The target is a cytosolic protein, possibly just one domain of it, and the binder is a nanobody of 120 residues. Every structure and every change in binding described here is computed, not measured.

Target sequence: MTKKNTITVKQSNKLGFKLTDVKTGLQTLRNYANTLMLAKHAGADNGLLRYETDNFLETVFDMIEIYSNELDRVDFYLLECDNPEELKAYEAEGKGE

Starting design: QVQLQESGGGSVQAGGSLRLSCVASGSISSLRPMDWYRQAPGKQRELVAGINRRGSIGYGDFVKGRFTISRDNAKNTVYLQMDSLKPEDTAVYYCAAVPRGSPGALIDYWGHGTQVTVSS

Here is the predicted structure of the unmutated complex.
Amino acid sequence: MTKKNTITVKQSNKLGFKLTDVKTGLQTLRNYANTLMLAKHAGADNGLLRYETDNFLETVFDMIEIYSNELDRVDFYLLECDNPEELKAYEAEGKGE
Amino acid sequence: QVQLQESGGGSVQAGGSLRLSCVASGSISSLRPMDWYRQAPGKQRELVAGINRRGSIGYGDFVKGRFTISRDNAKNTVYLQMDSLKPEDTAVYYCAAVPRGSPGALIDYWGHGTQVTVSS
């Protein structure tokens, strides 16, 4: 791999925060799933369990898109950006956020 | 920030009806789900009814068809129609919401609660 761009400390921290948000969110989704599995094992109210499971599935659906977009942004900064003009264009679109 | 405001609580005789409303305001671009919880003195808070953005509805078993949850998206309002009320339904009723973009099941926003009192 030829490294054509260096990132600043500020850019590195921004990428780290994005990755931490994804990591923390995935851990939270795992805890959510575990809570539902424990409730099912304990014989919880089937009507409410179905409702809460529907909510969990909606949450997973939304979070997969959100986290995929965050990872696409990290991927751009680390692997796809080839020159300063691409970087400026990317940041001007607000995707660098 | 999201604010939830309950209304419609009060005192009623057993067999009576009340209609609770919860209005959401603030950064509410797509709140999901919006739920009603209740808490009687000395008891844990329990889910009464909920409705999510896609229209899935859940009721606690103790409801037994007596309550109906509905939503008016234009007004960002969720209603709980409570019929055939029993003294056991006496509790503070809370509106609760999870904002879109949150990965957790944990309720991030709670209303202040509205007292429902059912006399024998």

Numbering runs sequentially along each chain, not by an antibody scheme.

The starting design sits against a mostly helical, acidic surface. Binder Arg32, Arg54 and Arg100 form salt bridges with target Glu58 or Asp62. Target Tyr51 hydrogen-bonds to binder Asp35 and the backbone of binder Ile51, while binder Asn52 and Ser56 bond to target Asn55 and Asp54, respectively. In CDR3, binder Pro103 rests on target Gly25, Thr28, Leu29 and Met63. Framework residues Leu47 and Asp61 also touch the target.

## Candidate 1

Modeled here are serine 56 to arginine and isoleucine 57 to leucine in CDR2, with arginine 100 to aspartate in CDR3, and they appear to impair binding. In the working design, Ser56 hydrogen-bonds to target Asp54, Ile57 grazes target Tyr51, and Arg100 pairs with target Asp62. The variant has no reliable pose. Turning a salt bridge into a meeting of negative charges is a plausible cost, but the edits cannot be separated.

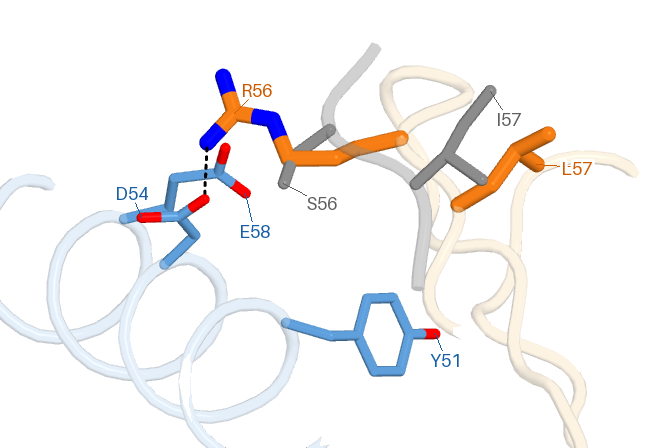
Serine 56 to arginine and isoleucine 57 to leucine near target Tyr51, Asp54 and Glu58, with old side chains gray, new ones orange and target residues blue. Dashes in these pictures mark polar contacts in a single prediction; some don't hold up in repeat predictions, and the text doesn't count them.

## Candidate 2

The asparagine 52 to lysine variant is predicted to lose much of its affinity. This CDR2 asparagine hydrogen-bonds to target Asn55, and with lysine the binder cannot be placed with confidence. A positive charge might seem suited to an acidic surface, but lysine is probably too long to reproduce that close contact.

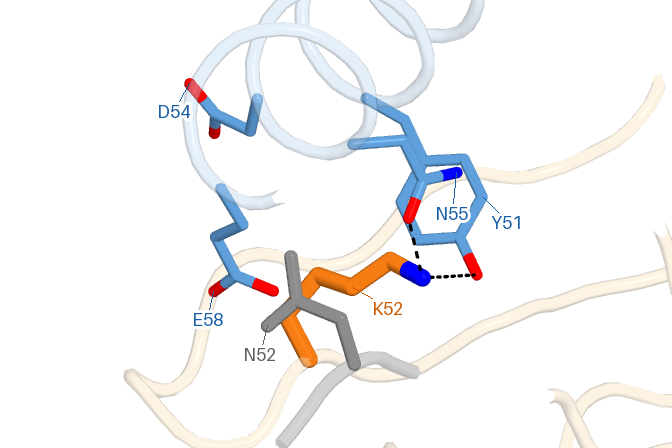
Asparagine 52 to lysine, with target Tyr51, Asp54, Asn55 and Glu58.

## Candidate 3

Isoleucine 51 to arginine, glycine 58 to alanine and proline 103 to threonine: a far worse binder, by prediction. In CDR2, Ile51 bonds through its backbone to target Tyr51, and Gly58 brushes target Gly47, Leu48 and Tyr51. Pro103 covers the patch around target Leu29 and Met63. No dependable pose emerges. The larger CDR2 side chains may disturb the fit around the tyrosine, though any of these edits could be responsible.

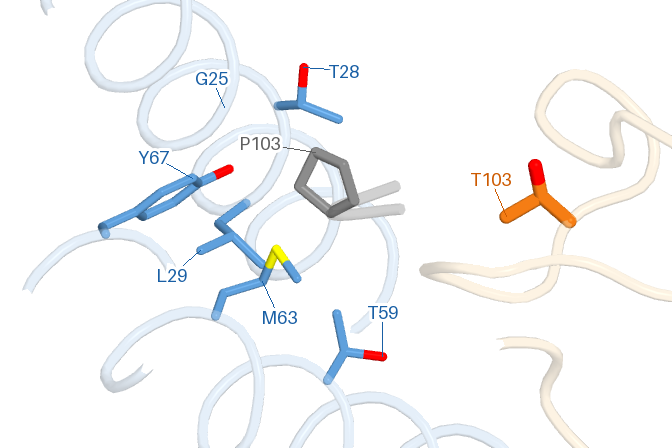
Proline 103 to threonine, laid onto the earlier pose, near target Thr28, Leu29 and Met63.

## Candidate 4

Put simply, glycine 50 to serine is expected to make this binder stick much less tightly. Gly50, in CDR2, makes only glancing contact with target Tyr51, yet the serine variant finds no convincing pose. The likely reading is that the absence of a side chain leaves room for the target's ring.

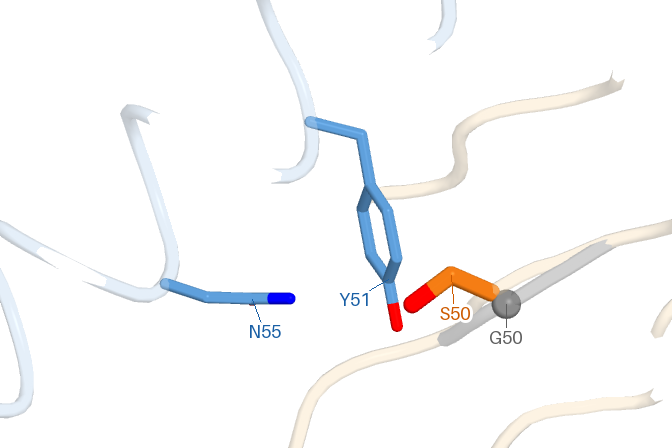
Glycine 50 to serine, laid onto the earlier pose, beside target Tyr51 and Asn55.

## Candidate 5

The edit modeled is aspartate 35 to isoleucine, and it appears to impair binding severely. Asp35, in CDR1, hydrogen-bonds to target Tyr51 and packs against it, while lying close to the like charge of target Glu52. Isoleucine removes that repulsion but cannot supply the hydrogen bond, and the pose becomes uncertain. The polar contact seems to be worth more than the charge relief.

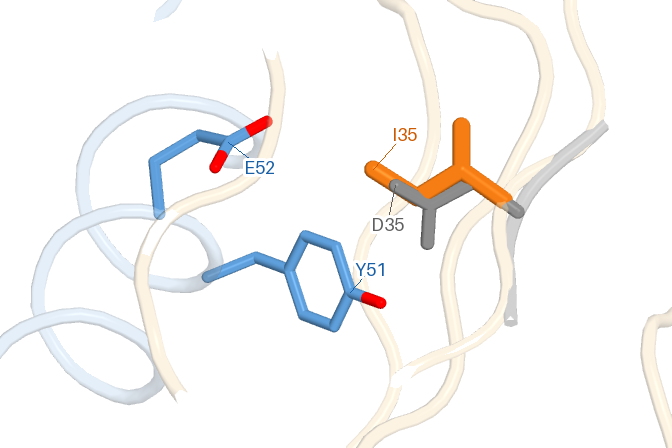
Aspartate 35 to isoleucine, laid onto the earlier pose, with target Tyr51 and Glu52.

## Candidate 6

The variant combining aspartate 35 to tyrosine, asparagine 52 to arginine and glycine 104 to lysine is predicted to lose a great deal of affinity. The first two edits replace the hydrogen-bond partners of target Tyr51 and Asn55 with much larger residues. The third lengthens a CDR3 position that skims target Thr28 and Tyr32. Crowding is a reasonable guess, but with no trustworthy pose it cannot be pinned on one edit.

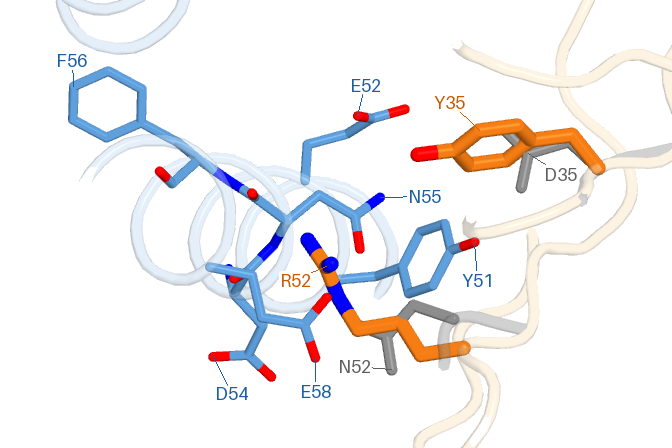
Asparagine 52 to arginine and aspartate 35 to tyrosine, laid onto the earlier pose, near target Tyr51, Glu52, Asn55 and Glu58.

## Candidate 7

Aspartate 35 to phenylalanine: a much worse binder in the model. A ring could in principle stack on target Tyr51, but no credible arrangement appears. As with isoleucine, the aspartate's hydrogen bond is gone, and the added bulk may not fit.

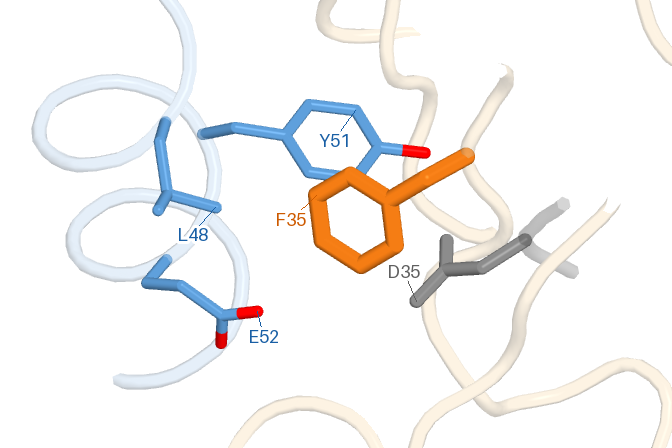
Aspartate 35 to phenylalanine, with target Leu48, Tyr51 and Glu52.

## Candidate 8

Serine 56 to histidine is expected to make the binder stick less tightly. Serine both packs against target Asp54 and hydrogen-bonds to it. Histidine can also donate a hydrogen bond, but the variant has no well-defined pose, which suggests that the contact suits the short reach of a hydroxyl.

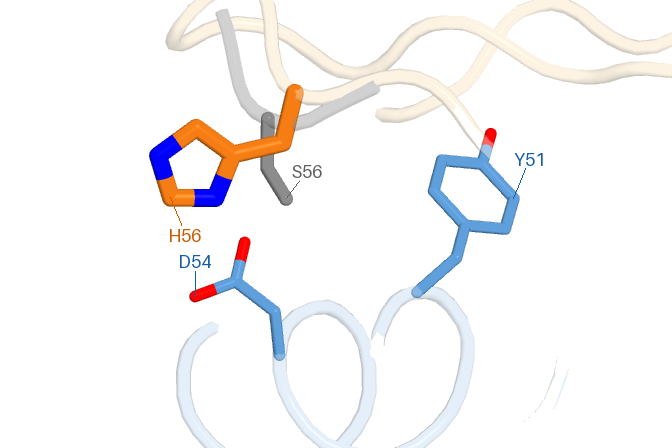
Serine 56 to histidine, beside target Tyr51 and Asp54.

## Candidate 9

Asparagine 52 to histidine, as modeled, appears to impair binding, though less sharply than lysine does. The placement is again unreliable. Histidine keeps some of asparagine's hydrogen-bonding character, which may soften the loss, but its ring is probably awkward beside target Asn55.

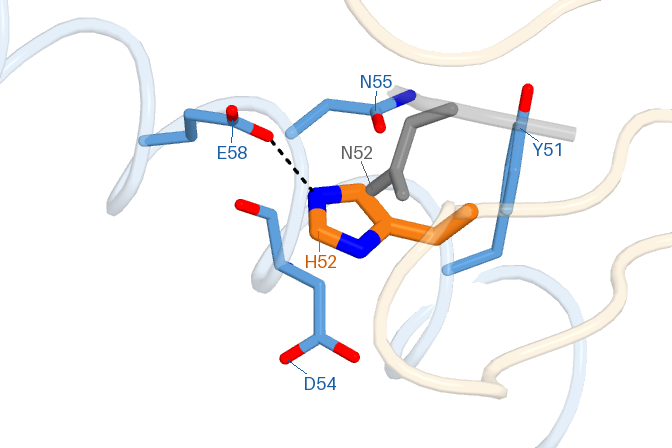
Asparagine 52 to histidine, with target Tyr51, Asp54, Asn55 and Glu58.

## Candidate 10

The asparagine 52 to phenylalanine variant is predicted to lose affinity heavily. Phenylalanine offers target Asn55 no ordinary hydrogen bond, and the complex does not settle into a clear pose. Every replacement so far is larger than asparagine, so this position seems to need a compact polar side chain.

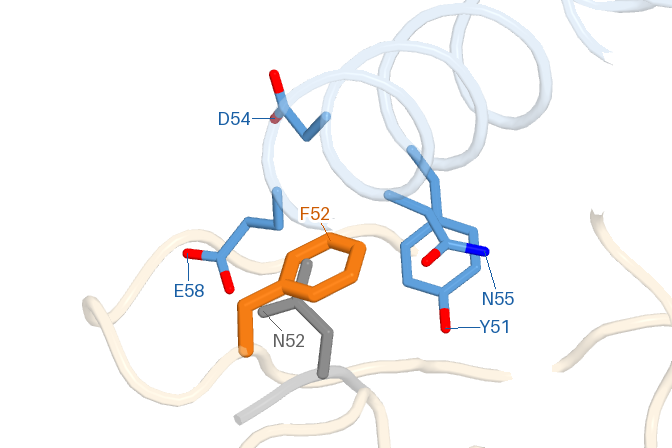
Asparagine 52 to phenylalanine, with target Tyr51, Asp54, Asn55 and Glu58.

## Candidate 11

Glycine 104 to aspartate: a better binder, as computed. The glycine lightly touches target Thr28 and Tyr32, and the aspartate makes no lasting target contact, so the gain looks indirect, perhaps through a reshaped CDR3.

Binder Arg100 trades its salt bridge with target Asp62 for one with target Glu52 and packs on target Tyr32. Binder Asn52 gains a hydrogen bond to target Glu58. Meanwhile, binder Arg54 loses its salt bridge to Glu58, and binder Asp35 no longer packs on target Tyr51. The edit is carried into the working design.

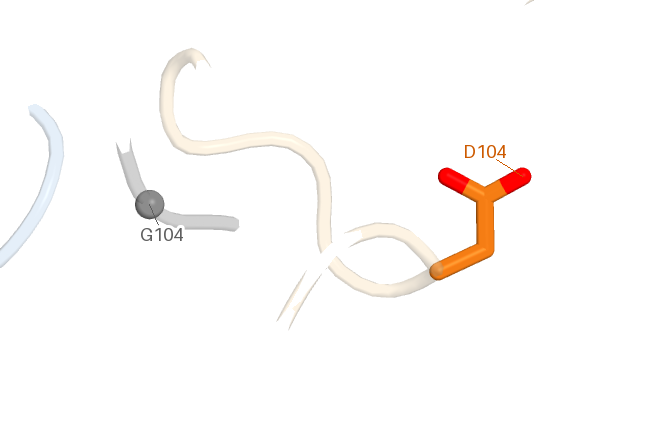
Glycine 104 to aspartate, with the old binder laid onto the new pose and no target residue close enough to draw.

## Candidate 12

In short, tyrosine 59 to asparagine is predicted to make the binder stick more tightly. Both side chains at this CDR2 position only brush target Asp45, Gly47 and Leu48. The difference lies nearby: binder Asp61 gains a hydrogen bond to the backbone of target Gly47, and the backbone of binder Phe62 bonds to target Asp45. Removing the large ring may let this stretch of framework settle closer. The working design keeps this edit too.

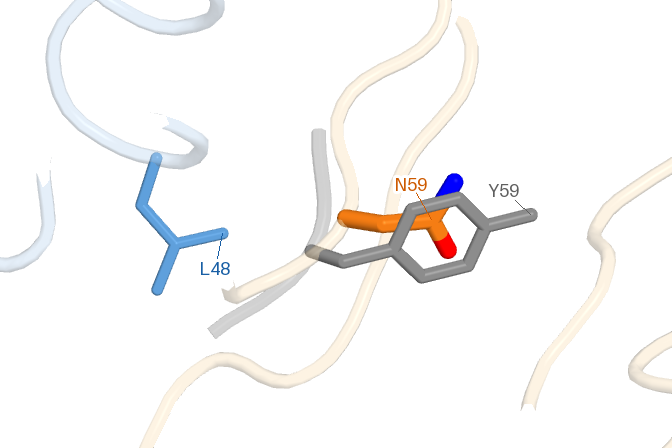
Tyrosine 59 to asparagine, near target Leu48.

## Candidate 13

Modeled together are proline 33 to asparagine, proline 103 to serine and alanine 105 to glycine, and they appear to enhance binding. In the working design, CDR1's Pro33 only grazes target Tyr51 and Asn55, whereas asparagine hydrogen-bonds to the first and packs on the second. In CDR3, Pro103 has by now moved onto target Met63, Ile66 and Tyr67, and serine sits instead on Thr28, Leu29 and Met63. Gly105 brushes target Tyr32, where the alanine has no steady contact.

Binder Arg32 gains a hydrogen bond to target Tyr32 and packs on target Asn55 and Glu58. In exchange, binder Leu47 leaves target Tyr51, binder Asn52 loses its bond to target Glu58, and binder Arg53 loses a salt bridge with target Asp62. The new polar contact and more pliable loops could both help, but no edit is isolated. All three enter the working design.

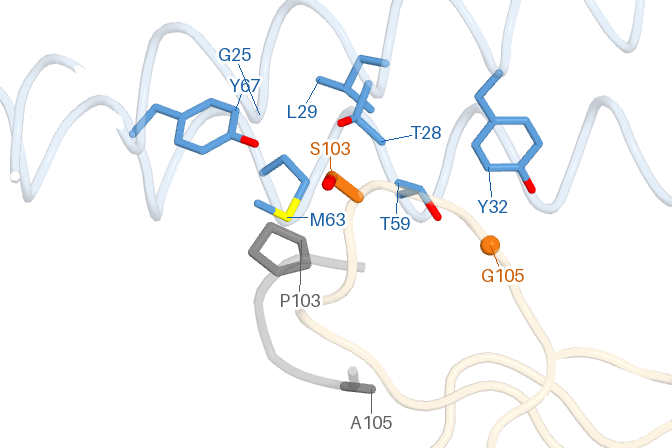
Proline 103 to serine and alanine 105 to glycine, with the old binder laid onto the new pose, near target Thr28, Leu29, Tyr32 and Met63.

## Candidate 14

The variant with asparagine 33 to histidine, serine 102 to aspartate and serine 103 to proline is expected to lose much of its affinity. His33 still packs on target Asn55 but lacks the hydrogen bond to target Tyr51. Asp102, like the serine, just reaches target Thr59 and Met63, and Pro103 covers the same residues as Ser103.

Binder Arg32 shifts away from target Tyr32 and Asn55, packing on target Thr59 and pairing with Asp62. The lost hydrogen bonds may explain the drop, as may extra negative charge near an acidic helix, but their shares are unknown.

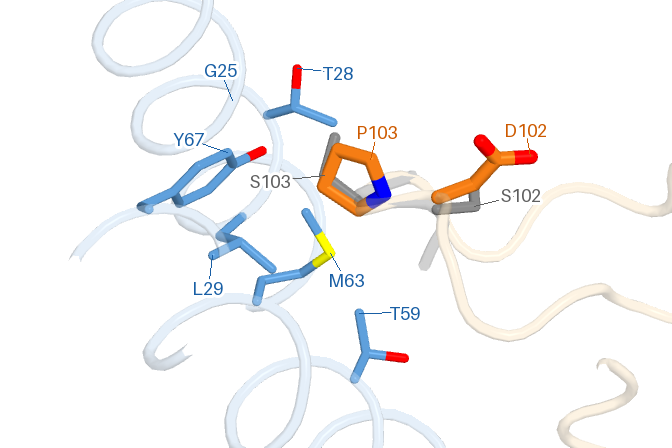
Serine 103 to proline and serine 102 to aspartate, near target Thr28, Leu29, Thr59 and Met63.

## Candidate 15

Aspartate 35 to phenylalanine, now in the updated working design: a far worse predicted binder. Asp35 is hydrogen-bonded to target Tyr51 and packed against it, and replacing it again leaves no dependable pose. The bond from binder Asn33 to the same tyrosine apparently does not make the aspartate dispensable.

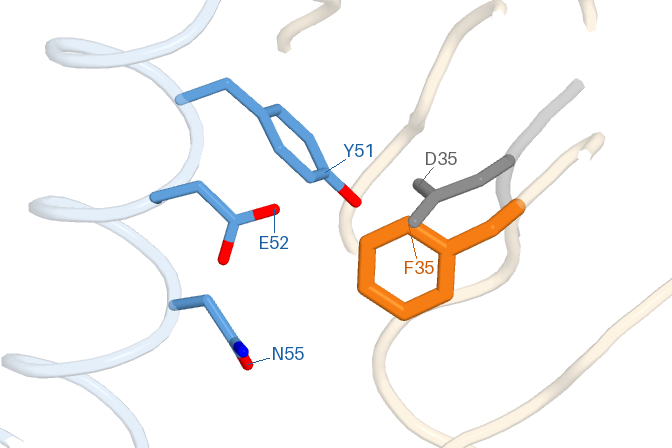
Aspartate 35 to phenylalanine, with target Tyr51, Glu52 and Asn55.

## Candidate 16

Put simply, arginine 32 to lysine makes the modeled binder stick less tightly. This CDR1 arginine hydrogen-bonds to target Tyr32, Thr59 and the backbone of Asn55, and packs on Asn55 and Glu58. Lysine keeps only the bond to Thr59. Binder Asn33 also comes away from target Asn55, and binder Ser103 from target Thr28 and Leu29. Since the charge is unchanged, what probably matters is arginine's broad guanidinium group, which can bond in several directions at once.

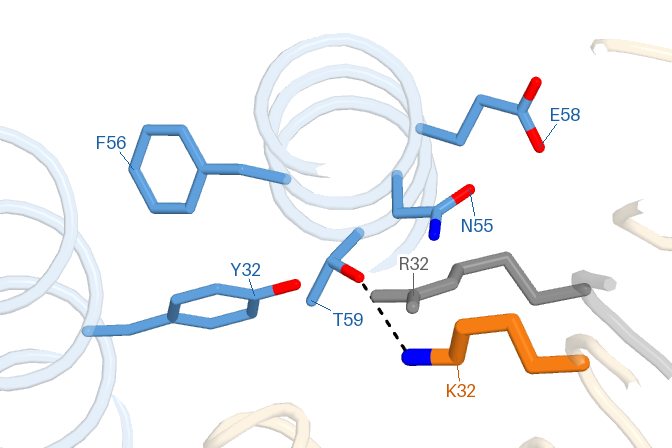
Arginine 32 to lysine, among target Tyr32, Asn55, Glu58 and Thr59.

## Candidate 17

Modeled in this case are arginine 54 to asparagine, serine 56 to aspartate and glycine 101 to lysine, and they appear to impair binding greatly. In the working design, CDR2's Arg54 forms a salt bridge with target Glu58, Ser56 bonds to target Asp54, and CDR3's Gly101 skims target Asp62, Met63 and Ile66. The variant cannot be posed reliably. Removing a positive partner and setting an aspartate opposite Asp54 would both be expected to hurt, although the lysine may also contribute.

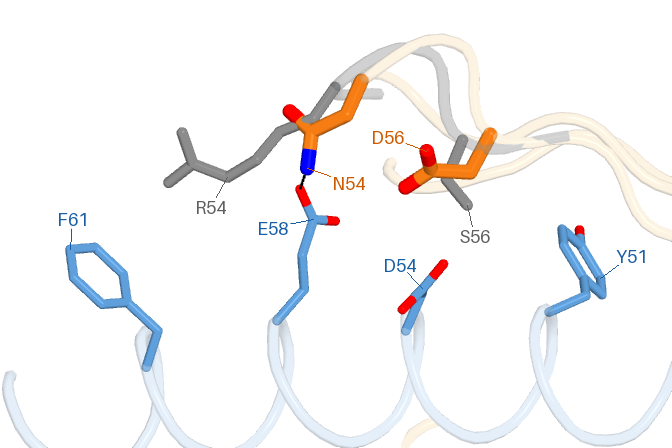
Serine 56 to aspartate and arginine 54 to asparagine, near target Tyr51, Asp54, Glu58 and Phe61.

## The final design

The best design is candidate 13, which carries proline 33 to asparagine, tyrosine 59 to asparagine, proline 103 to serine, glycine 104 to aspartate and alanine 105 to glycine. It is predicted to bind far better than the start, with moderate confidence in the modeled interface.

Final sequence: QVQLQESGGGSVQAGGSLRLSCVASGSISSLRNMDWYRQAPGKQRELVAGINRRGSIGNGDFVKGRFTISRDNAKNTVYLQMDSLKPEDTAVYYCAAVPRGSSDGLIDYWGHGTQVTVSS

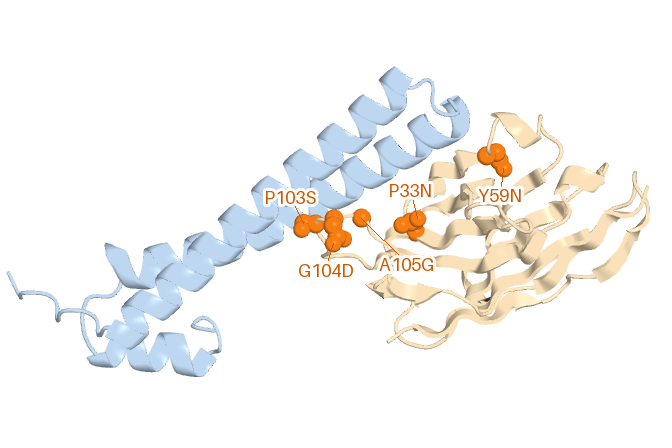
The whole final complex, with the target pale blue, the binder pale orange and side chains that differ from the start as orange spheres.

## What this target wants

The predictions favor compact polar residues around target Tyr51, Asp54 and Asn55: aspartate at binder position 35, asparagine at 52 and serine at 56, with glycine at 50 leaving room. Asparagine at 33 adds a bond to Tyr51, though it is only tested alongside other edits.

They also favor arginine over lysine at binder position 32, where it links target Tyr32, Asn55 and Thr59. In the final model, binder Arg53 and Arg54 pair with target Glu58, and binder Arg100 with target Asp62. Binder Ser103 covers target Thr28, Leu29 and Met63. At the margins, asparagine at binder 59 and aspartate at 104 seem to help indirectly.

The models argue against larger or hydrophobic side chains at binder positions 35 and 52, added bulk at 50 or 56 and, less certainly, new negative charges facing target Asp54 or Asp62. Positive charge alone is not enough on this acidic surface, and it appears to help only where the side chain also fits.